The target was pyridoxamine 5'-phosphate oxidase from Actinomycetes.

Target sequence: MASWQDVERAEPEFAQRVRALFDAHKHKTIATLRADGSPRISGIEAVFEGGELVFGSMPNARKGADLRSDPRFALHSATVDPVEGAEAQWPGEAKISGRAIAAGPITEERDGDRFHADIAEVVHTHLNQEATMLVIEWRSPPQGLRRIERE

Starting minibinder: SEAERYRRGFLRLYLLLSKIHRENPGWTLDQVLDKAGEILGADPKMADAKDVLDRFYPHFRKRDSVDDLLGFMAMEAADMYVD

A model of the two together, with the target as the first chain:
């Protein structure tokens, strides 16, 4: 598993494309695990700061309690549909998964949760230049970048 | 419970801020927050919302805009109510 900085250093162009997808909108989607192991989907702000992927929650947020109980997470970028007639310009979608590492509270009153990502996998999905094939690129640190194309 | 009171107060504050924002286009974040404090300070039935505003005021006022704060609060409030 790796920090965001490790991903950037290993695959800078790939990391730049993934970061752009996440930074395009403030609200991302996070999957966390309830105490019984069932999945939860929540909105979340996630930002790249100081070589880390950072996210958090206000007090009493259920996603925060989930991550304190089981740190496994998966993040999805905000999504946009391909524009008809401009499908080749579709930016694609990105996912980052791993474990949330507690990084302290959000407020001076010790409220809320802040986390840094310990990254297990990063995925970028987009279309080829002709918009005829789906391209899936992924990295699972320490492994290198992998790529497939699908019709 | 303390968690339920916080959750109720958070939602009430969000709805009030949203209303002030709609009624006063062009107001700054500080103006919207200050108006909310005025309204909540005058209504003891909304003490739960006043407490949330007072607790987080330094952090809320650092947001980029009223829309940014409202979007953040809506997202967080929704997470507080779904089990």
């Amino acid at each position: 598993m790796a920090s965001w900085q490790d991903v950037e250093r290993a695959e800078p162009e790939f990391a730049q494309r993934v970061r752009a997808l996440f930074d395009a909108h403030k609200h991302k989607t996070i999957a966390t695990l309830r105490a019984d192991g069932s999945p939860r989907i929540s909105g979340i702000e996630a930002v790249f700061e100081g070589g880390e992927l950072v996210f958090g929650s206000m007090p009493n947020a259920r996603k925060g309690a989930d991550l304190r109980s089981d740190p496994r997470f998966a993040l999805h970028s905000a999504t946009v549909d391909p524009v008809e007639g401009a499908e080749a310009q579709w930016p694609g979608e990105a996912k980052i998964s791993g474990r949330a590492i507690a990084a302290g509270p959000i407020t001076e009153e010790r409220d809320g949760d802040r986390f840094h990502a310990d990254i297990a996998e990063v995925v970028h999905t987009h279309l080829n230049q002709e918009a005829t094939m789906l391209v899936i690129e992924w990295r699972s640190p320490p492994q290198g970048l992998r790529r497939i194309e699908r019709e | 419970s303390e968690a339920e009171r916080y959750r109720r107060g958070f939602l009430r504050l969000y709805l009030l801020l949203s209303k002030i924002h709609r009624e006063n286009p062009g107001w700054t974040l500080d103006q919207v927050l200050d108006k909310a404090g005025e309204i909540l300070g005058a209504d003891p039935k909304m003490a739960d919302a006043k407490d949330v505003l007072d607790r987080f005021y330094p952090h809320f006022r650092k947001r980029d805009s009223v829309d940014d704060l409202l979007g953040f609060m809506a997202m967080e409030a929704a997470d507080m109510y779904v089990d």

All structures and binding outcomes here were computed predictions, and none was tested by experiment.

## Round 1: H59M and Y81Q

In the starting binder, His59 rested against target Thr107, and Tyr81 only grazed target Arg62. With H59M and Y81Q, the predicted affinity rose, and this design became the baseline, the best so far and the parent of the next variant.

Met59 packed against target Met58, while Gln81 made a backbone-to-backbone hydrogen bond with target Asn60. Either contact could have supplied the gain.

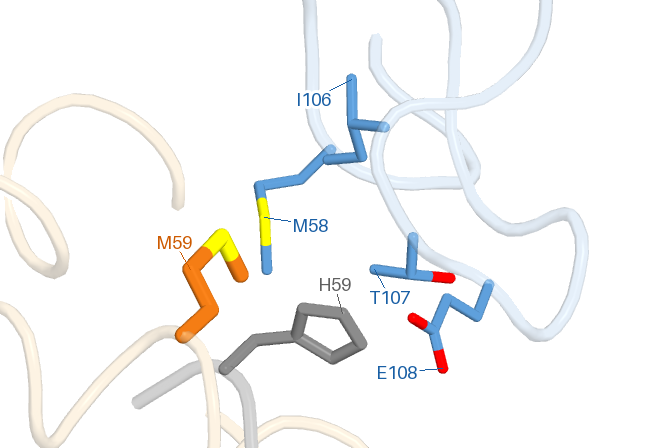
H59M, with the old side chain gray, the new one orange, and target Met58, Ile106, Thr107 and Glu108 blue. Here and below, any dashes link polar atoms that lie close in one sampled model; the description keeps to bonds found in a majority of the models.

## Round 2: E76D and M80R

Binder Glu76, in helix 4, lay against target Met58, hydrogen-bonded to its backbone and formed a salt bridge with target Lys63. The backbone of binder Met80 bonded to target Arg62. The two substitutions lowered predicted affinity.

Arg80 reached target Pro59 and Ala61, but Asp76 kept only the Met58 packing. Its shorter side chain may have left the carboxylate too far from Lys63.

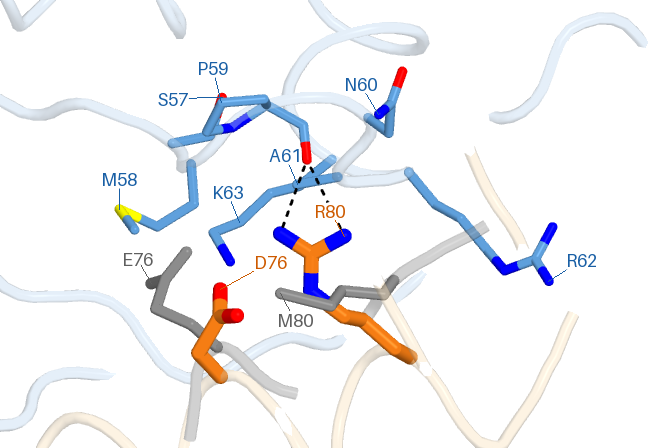
M80R and E76D beside the target stretch from Ser57 to Lys63.

## Round 3: A3G, A42S and M80Q

Binder Ala3 brushed target Asn60, Ala42 had no lasting target contact, and Met80 had its backbone bond to target Arg62. Following these substitutions, the complex showed impaired binding in the model.

Gln80 retained that bond but added nothing. Binder Glu76 lost its bond to the target Met58 backbone, and binder Asp79 traded a bond to the target backbone at Arg62 for one at Gly43, suggesting that helix 4 sat less well.

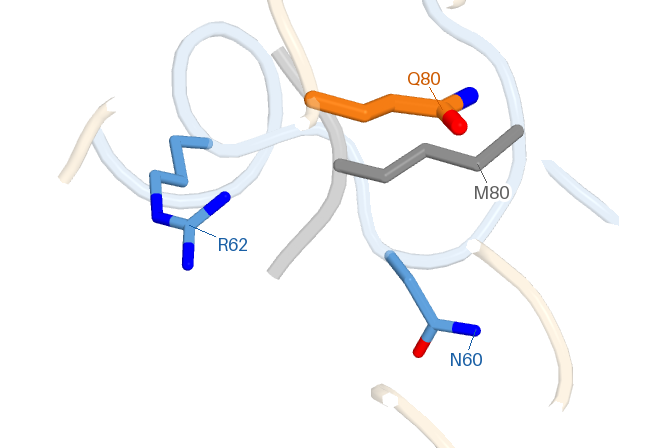
M80Q with target Asn60 and Arg62.

## Round 4: R55E and D79N

Binder Arg55, in helix 3, formed a salt bridge with target Asp111. Binder Asp79, in helix 4, paired with target Lys63 and bonded to the backbone of target Arg62 and Lys63. Once both were replaced, the binder was expected to grip more loosely than the baseline.

Glu55 paired with target Arg110 but sat near the like-charged target Glu109. Neutral Asn79 made backbone hydrogen bonds without the salt bridge. The lost charge pairs probably outweighed the new one.

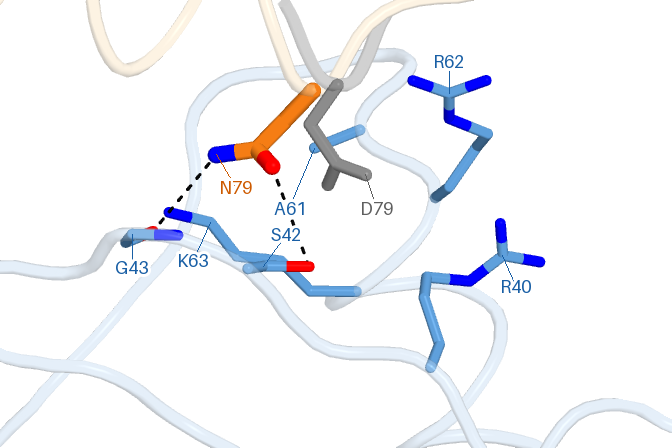
D79N among target Ser42, Gly43, Arg62 and Lys63.

## Round 5: A3Y, Y6E and E76R

In binder helix 1, Ala3 lay near target Asn60 and Tyr6 covered target Pro59 and Asn60, while binder Glu76 engaged target Met58 and Lys63. The predicted effect of the three substitutions was strongly unfavorable.

No reliable bound arrangement emerged, so new contacts could not be read. Losing an aromatic ring and placing a positive charge near Lys63 were both plausible causes.

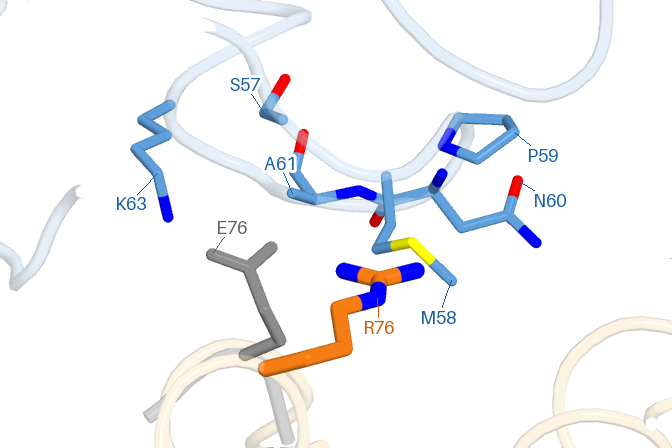
E76R with target Ser57, Met58 and Lys63.

## Round 6: A3G, Y6F and M80Q

The baseline, still that of round 1, had Ala3 near target Asn60, Tyr6 on target Pro59 and Asn60, and Met80 bonded to target Arg62. What these substitutions did to predicted binding was strengthen it, and all three were carried forward.

Phe6 packed against target Met58 and Pro59, the Gly3 backbone bonded to Asn60, and Gln80 bonded to Asn60 and the Pro59 backbone. A3G and M80Q had not helped alongside A42S in round 3, so removing the tyrosine hydroxyl may have let the ring settle onto Met58 and brought these polar groups into reach.

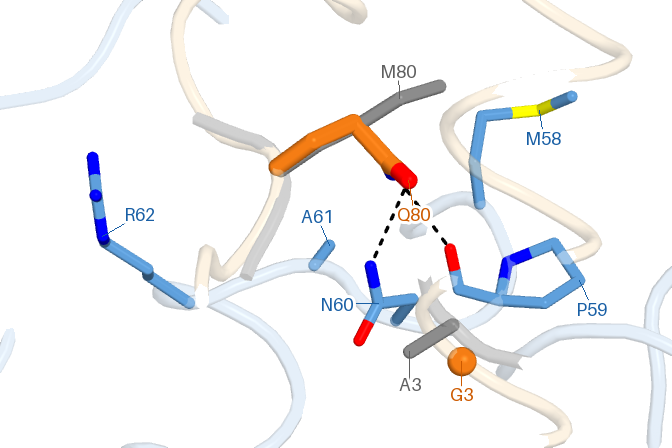
M80Q and A3G around target Pro59, Asn60 and Arg62.

## Round 7: L15N and V82T

Binder Leu15, in helix 1, made no persistent target contact, and Val82, in the C-terminal tail, skimmed target Arg62. With L15N and V82T, modelled affinity rose, giving a new baseline.

Asn15 stayed off the target, and Thr82 touched Arg62 just as lightly. The contacts did not explain the gain.

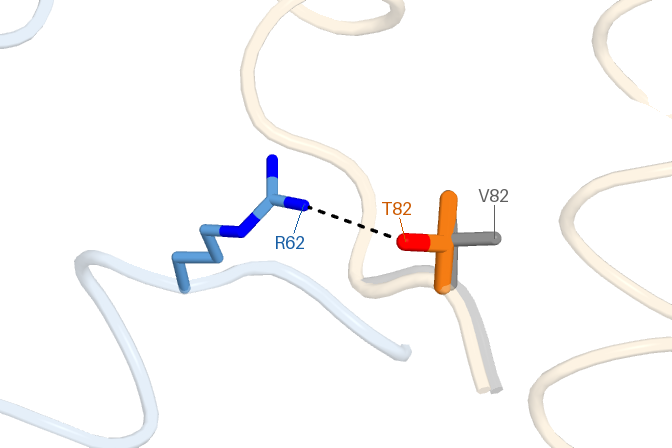
V82T beside target Arg62.

## Round 8: D43N and D67A

Neither binder Asp43, in a loop, nor Asp67, in helix 4, held a steady contact with the target. Removing these two negative charges lowered computed affinity.

Asn43 and Ala67 likewise found no partner, although binder Met59 gained packing against target Ile106. Nothing in the contacts accounted for the decline.

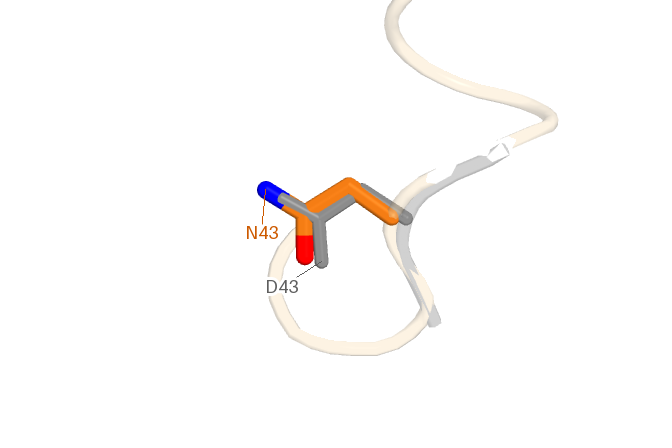
D43N, with no target residue close enough to draw.

## Round 9: R22K, D34E and A77L

Binder Arg22, Asp34 and Ala77, in helices 1, 2 and 4, all lacked stable target contacts. Following the substitutions, the complex showed essentially unchanged predicted binding, and the baseline was kept.

The replacements did not engage the target either, which probably explained their tolerance.

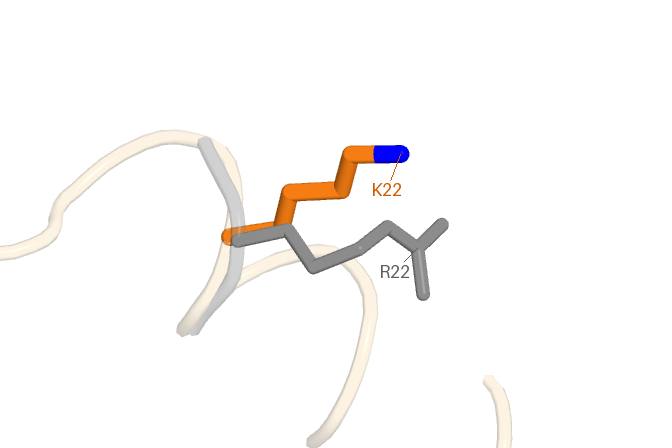
R22K, with no target residue near enough to show.

## Round 10: D34E, G71N and A77L

Binder Gly71, in helix 4, grazed target His27, while Asp34 and Ala77 were outside the binder's contact surface. Once these substitutions were made, the binder was predicted to hold about as tightly as the baseline, which stayed in place.

Asn71 still only grazed His27, and the other two found no partner. Binder Met75 gained packing against target Glu45 without evident benefit.

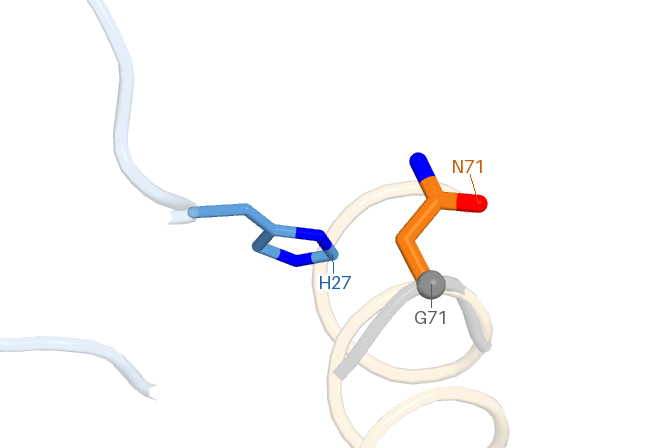
G71N beside target His27.

## Round 11: Q81L and T82V

Binder Gln81 bonded through its backbone to target Asn60 and lay against target Asn60 and Arg62; binder Thr82 scarcely reached Arg62. The modelled effect on binding was strongly unfavorable.

Leu81 lost steady contact with the target. Binder Val82 and Asp83 made new backbone bonds, but binder Gly3 let go of Asn60, and Phe6 left target Met58. Since valine at 82 had been present in earlier baselines, the loss of Gln81 as a tail anchor seemed the likelier main cause.

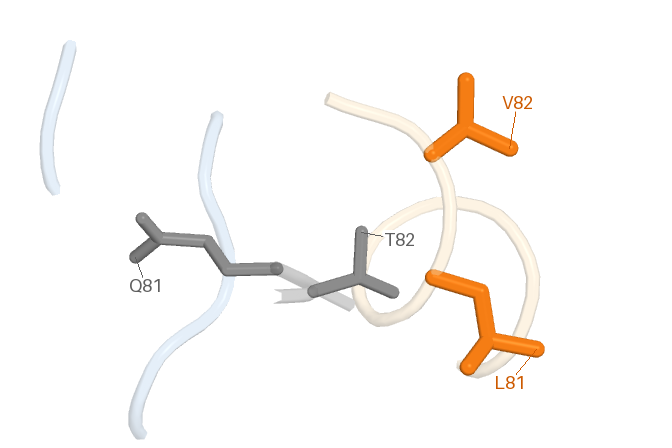
Q81L and T82V, with the old binder laid onto the new pose and no target residue close enough to draw.

## Round 12: R63Y, Q80M and Q81Y

Binder loop residue Arg63 formed a salt bridge with target Glu45, close to the like-charged target Lys26. Binder Gln80 and Gln81 together held target Pro59, Asn60 and Arg62. What the substitutions did to predicted binding was weaken it greatly.

Tyr63 replaced the salt bridge with a hydrogen bond and packing. Met80 touched target Met58 and Asn60 without hydrogen bonds, and Tyr81 had no lasting contact. Packing apparently could not replace the tail's polar network, though the lost charge pair may also have mattered.

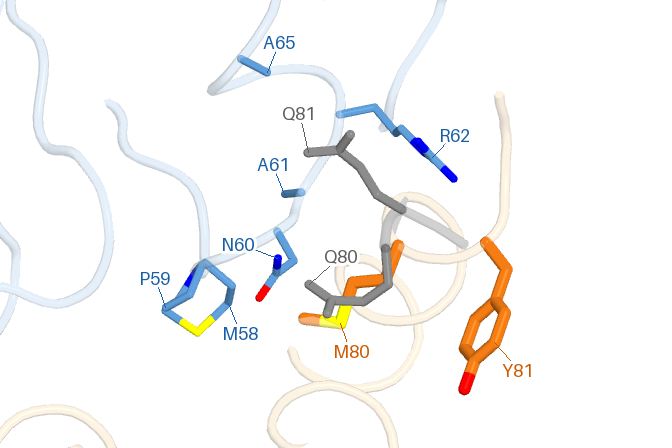
Q80M and Q81Y with target Met58, Pro59, Asn60 and Arg62.

## Round 13: F6Y and G71A

Binder Phe6 sat on target Met58 and Pro59, and binder Gly71 brushed target His27. With F6Y and G71A, predicted affinity fell sharply.

Ala71 touched His27 just as faintly, but Tyr6 returned to target Pro59 and Asn60. Binder Gly3, Phe10 and Phe56 lost contacts with target Asn60, Met58 and Ile106, respectively. Together with round 6, this suggested that the hydroxyl disturbed the seating of helix 1, although neither round isolated it.

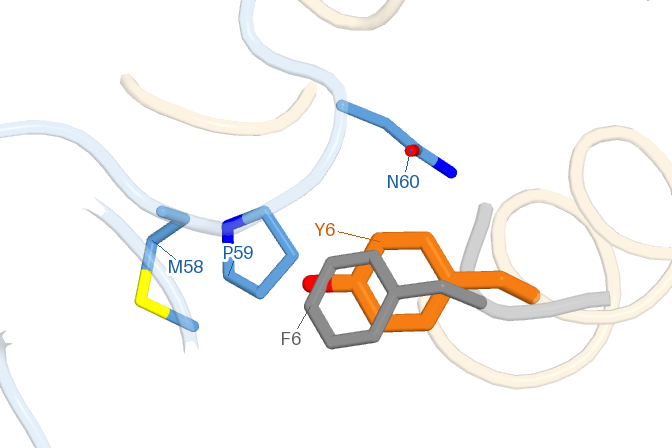
F6Y against target Met58, Pro59 and Asn60.

## Round 14: E76R and T82S

Binder Glu76 packed against target Met58 and paired with target Lys63, while binder Thr82 lightly touched target Arg62. These substitutions lowered computed affinity by a wide margin.

Ser82 remained marginal. Arg76 kept the Met58 packing and bonded to the target Gly56 backbone, but the salt bridge vanished, as did the bonds from binder Gly3 and Gln80 to target Asn60. Like rounds 2 and 5, this fitted a need for an acid long enough to reach Lys63.

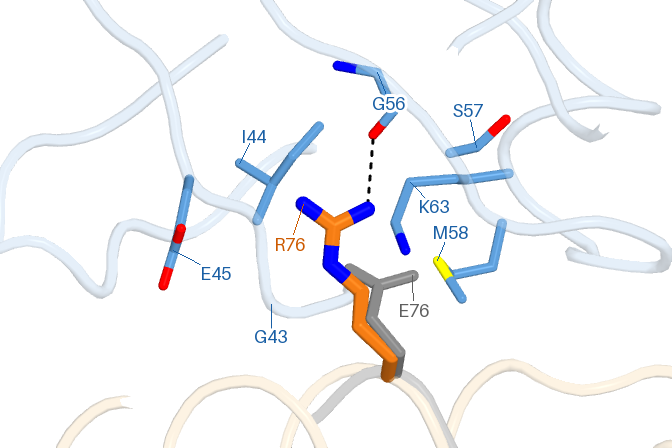
E76R among target Glu45, Gly56, Met58 and Lys63.

## Round 15: F56L, R63E and D79T

Binder Phe56, in helix 3, contacted target Met58, Pro59, Ile106, Thr107 and Asp111. Binder Arg63 paired with target Glu45, and binder Asp79 held target Ser42, Arg62 and Lys63. Following the substitutions, the complex showed severely impaired binding in the prediction.

The binder could not be placed with confidence. A smaller hydrophobic side chain, an acid facing Glu45 and a missing carboxylate could each have contributed.

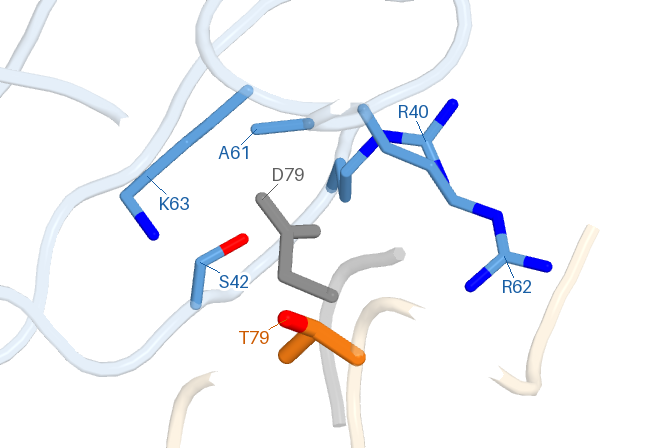
D79T, with the variant laid onto the earlier design's pose, near target Ser42, Arg62 and Lys63.

## Round 16: D79V and Q81S

Binder Asp79 bonded to target Ser42 and the Arg62 and Lys63 backbone, and balanced the charge of Lys63. Binder Gln81 held target Asn60 and Arg62. Once both were replaced, the binder was expected to grip far more loosely than the baseline.

Val79 merely rested against Ser42, and Ser81 had no steady partner. Binder Gly3, Phe6 and Phe56 also lost contacts. Valine's side chain cannot accept hydrogen bonds, and losing both polar anchors probably loosened the wider interface.

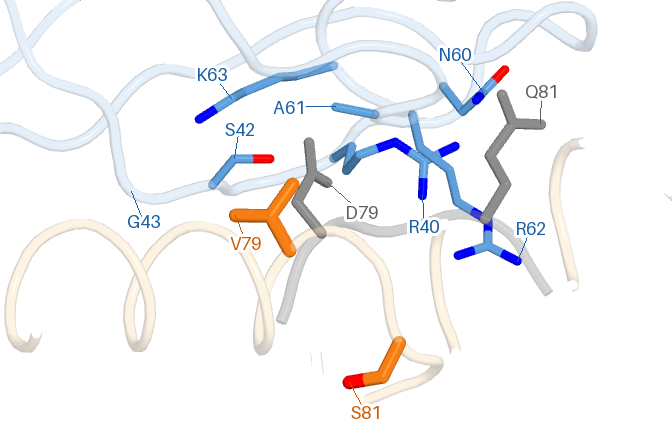
D79V and Q81S with target Ser42, Asn60, Arg62 and Lys63.

## The best design and what the target favored

The best design came from round 7 and was predicted to bind far better than the start. It carried A3G, Y6F, L15N, H59M, M80Q, Y81Q and V82T.

Final sequence: SEGERFRRGFLRLYNLLSKIHRENPGWTLDQVLDKAGEILGADPKMADAKDVLDRFYPMFRKRDSVDDLLGFMAMEAADQQTD

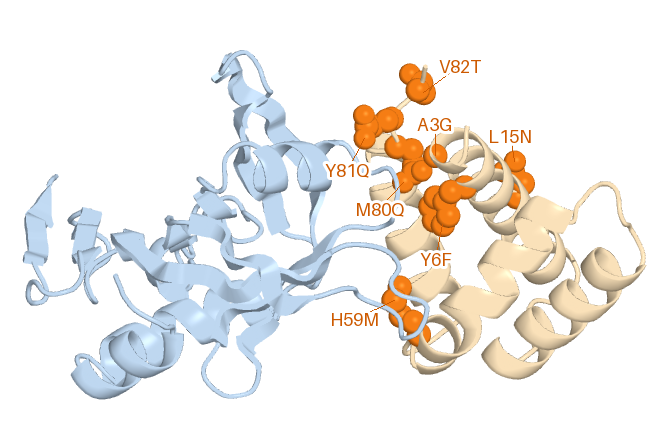
The final complex, with the target pale blue, the binder pale orange, and side chains that differ from the start as orange spheres.

The predictions favored nonpolar cover around target Met58 and Pro59, supplied by binder Phe6, Phe10, Phe56 and Phe72, with binder Met75 against target His27, Gly43 and Ile44. Beside this patch, they favored hydrogen bonds to target Asn60 from binder Gly3, Gln80 and Gln81.

They also favored complementary charges: binder Glu76 and Asp79 for target Lys63, binder Arg55 for target Asp111, and binder Arg63 for target Glu45. Binder Asp64 and Asp68 paired with target Lys26 but were never varied.

Because substitutions always came in groups, individual preferences remained inferences. On that evidence, the predictions argued against tyrosine at binder position 6, a shorter or positive side chain at 76, a neutral one at 79, and leucine, tyrosine or serine in place of Gln81.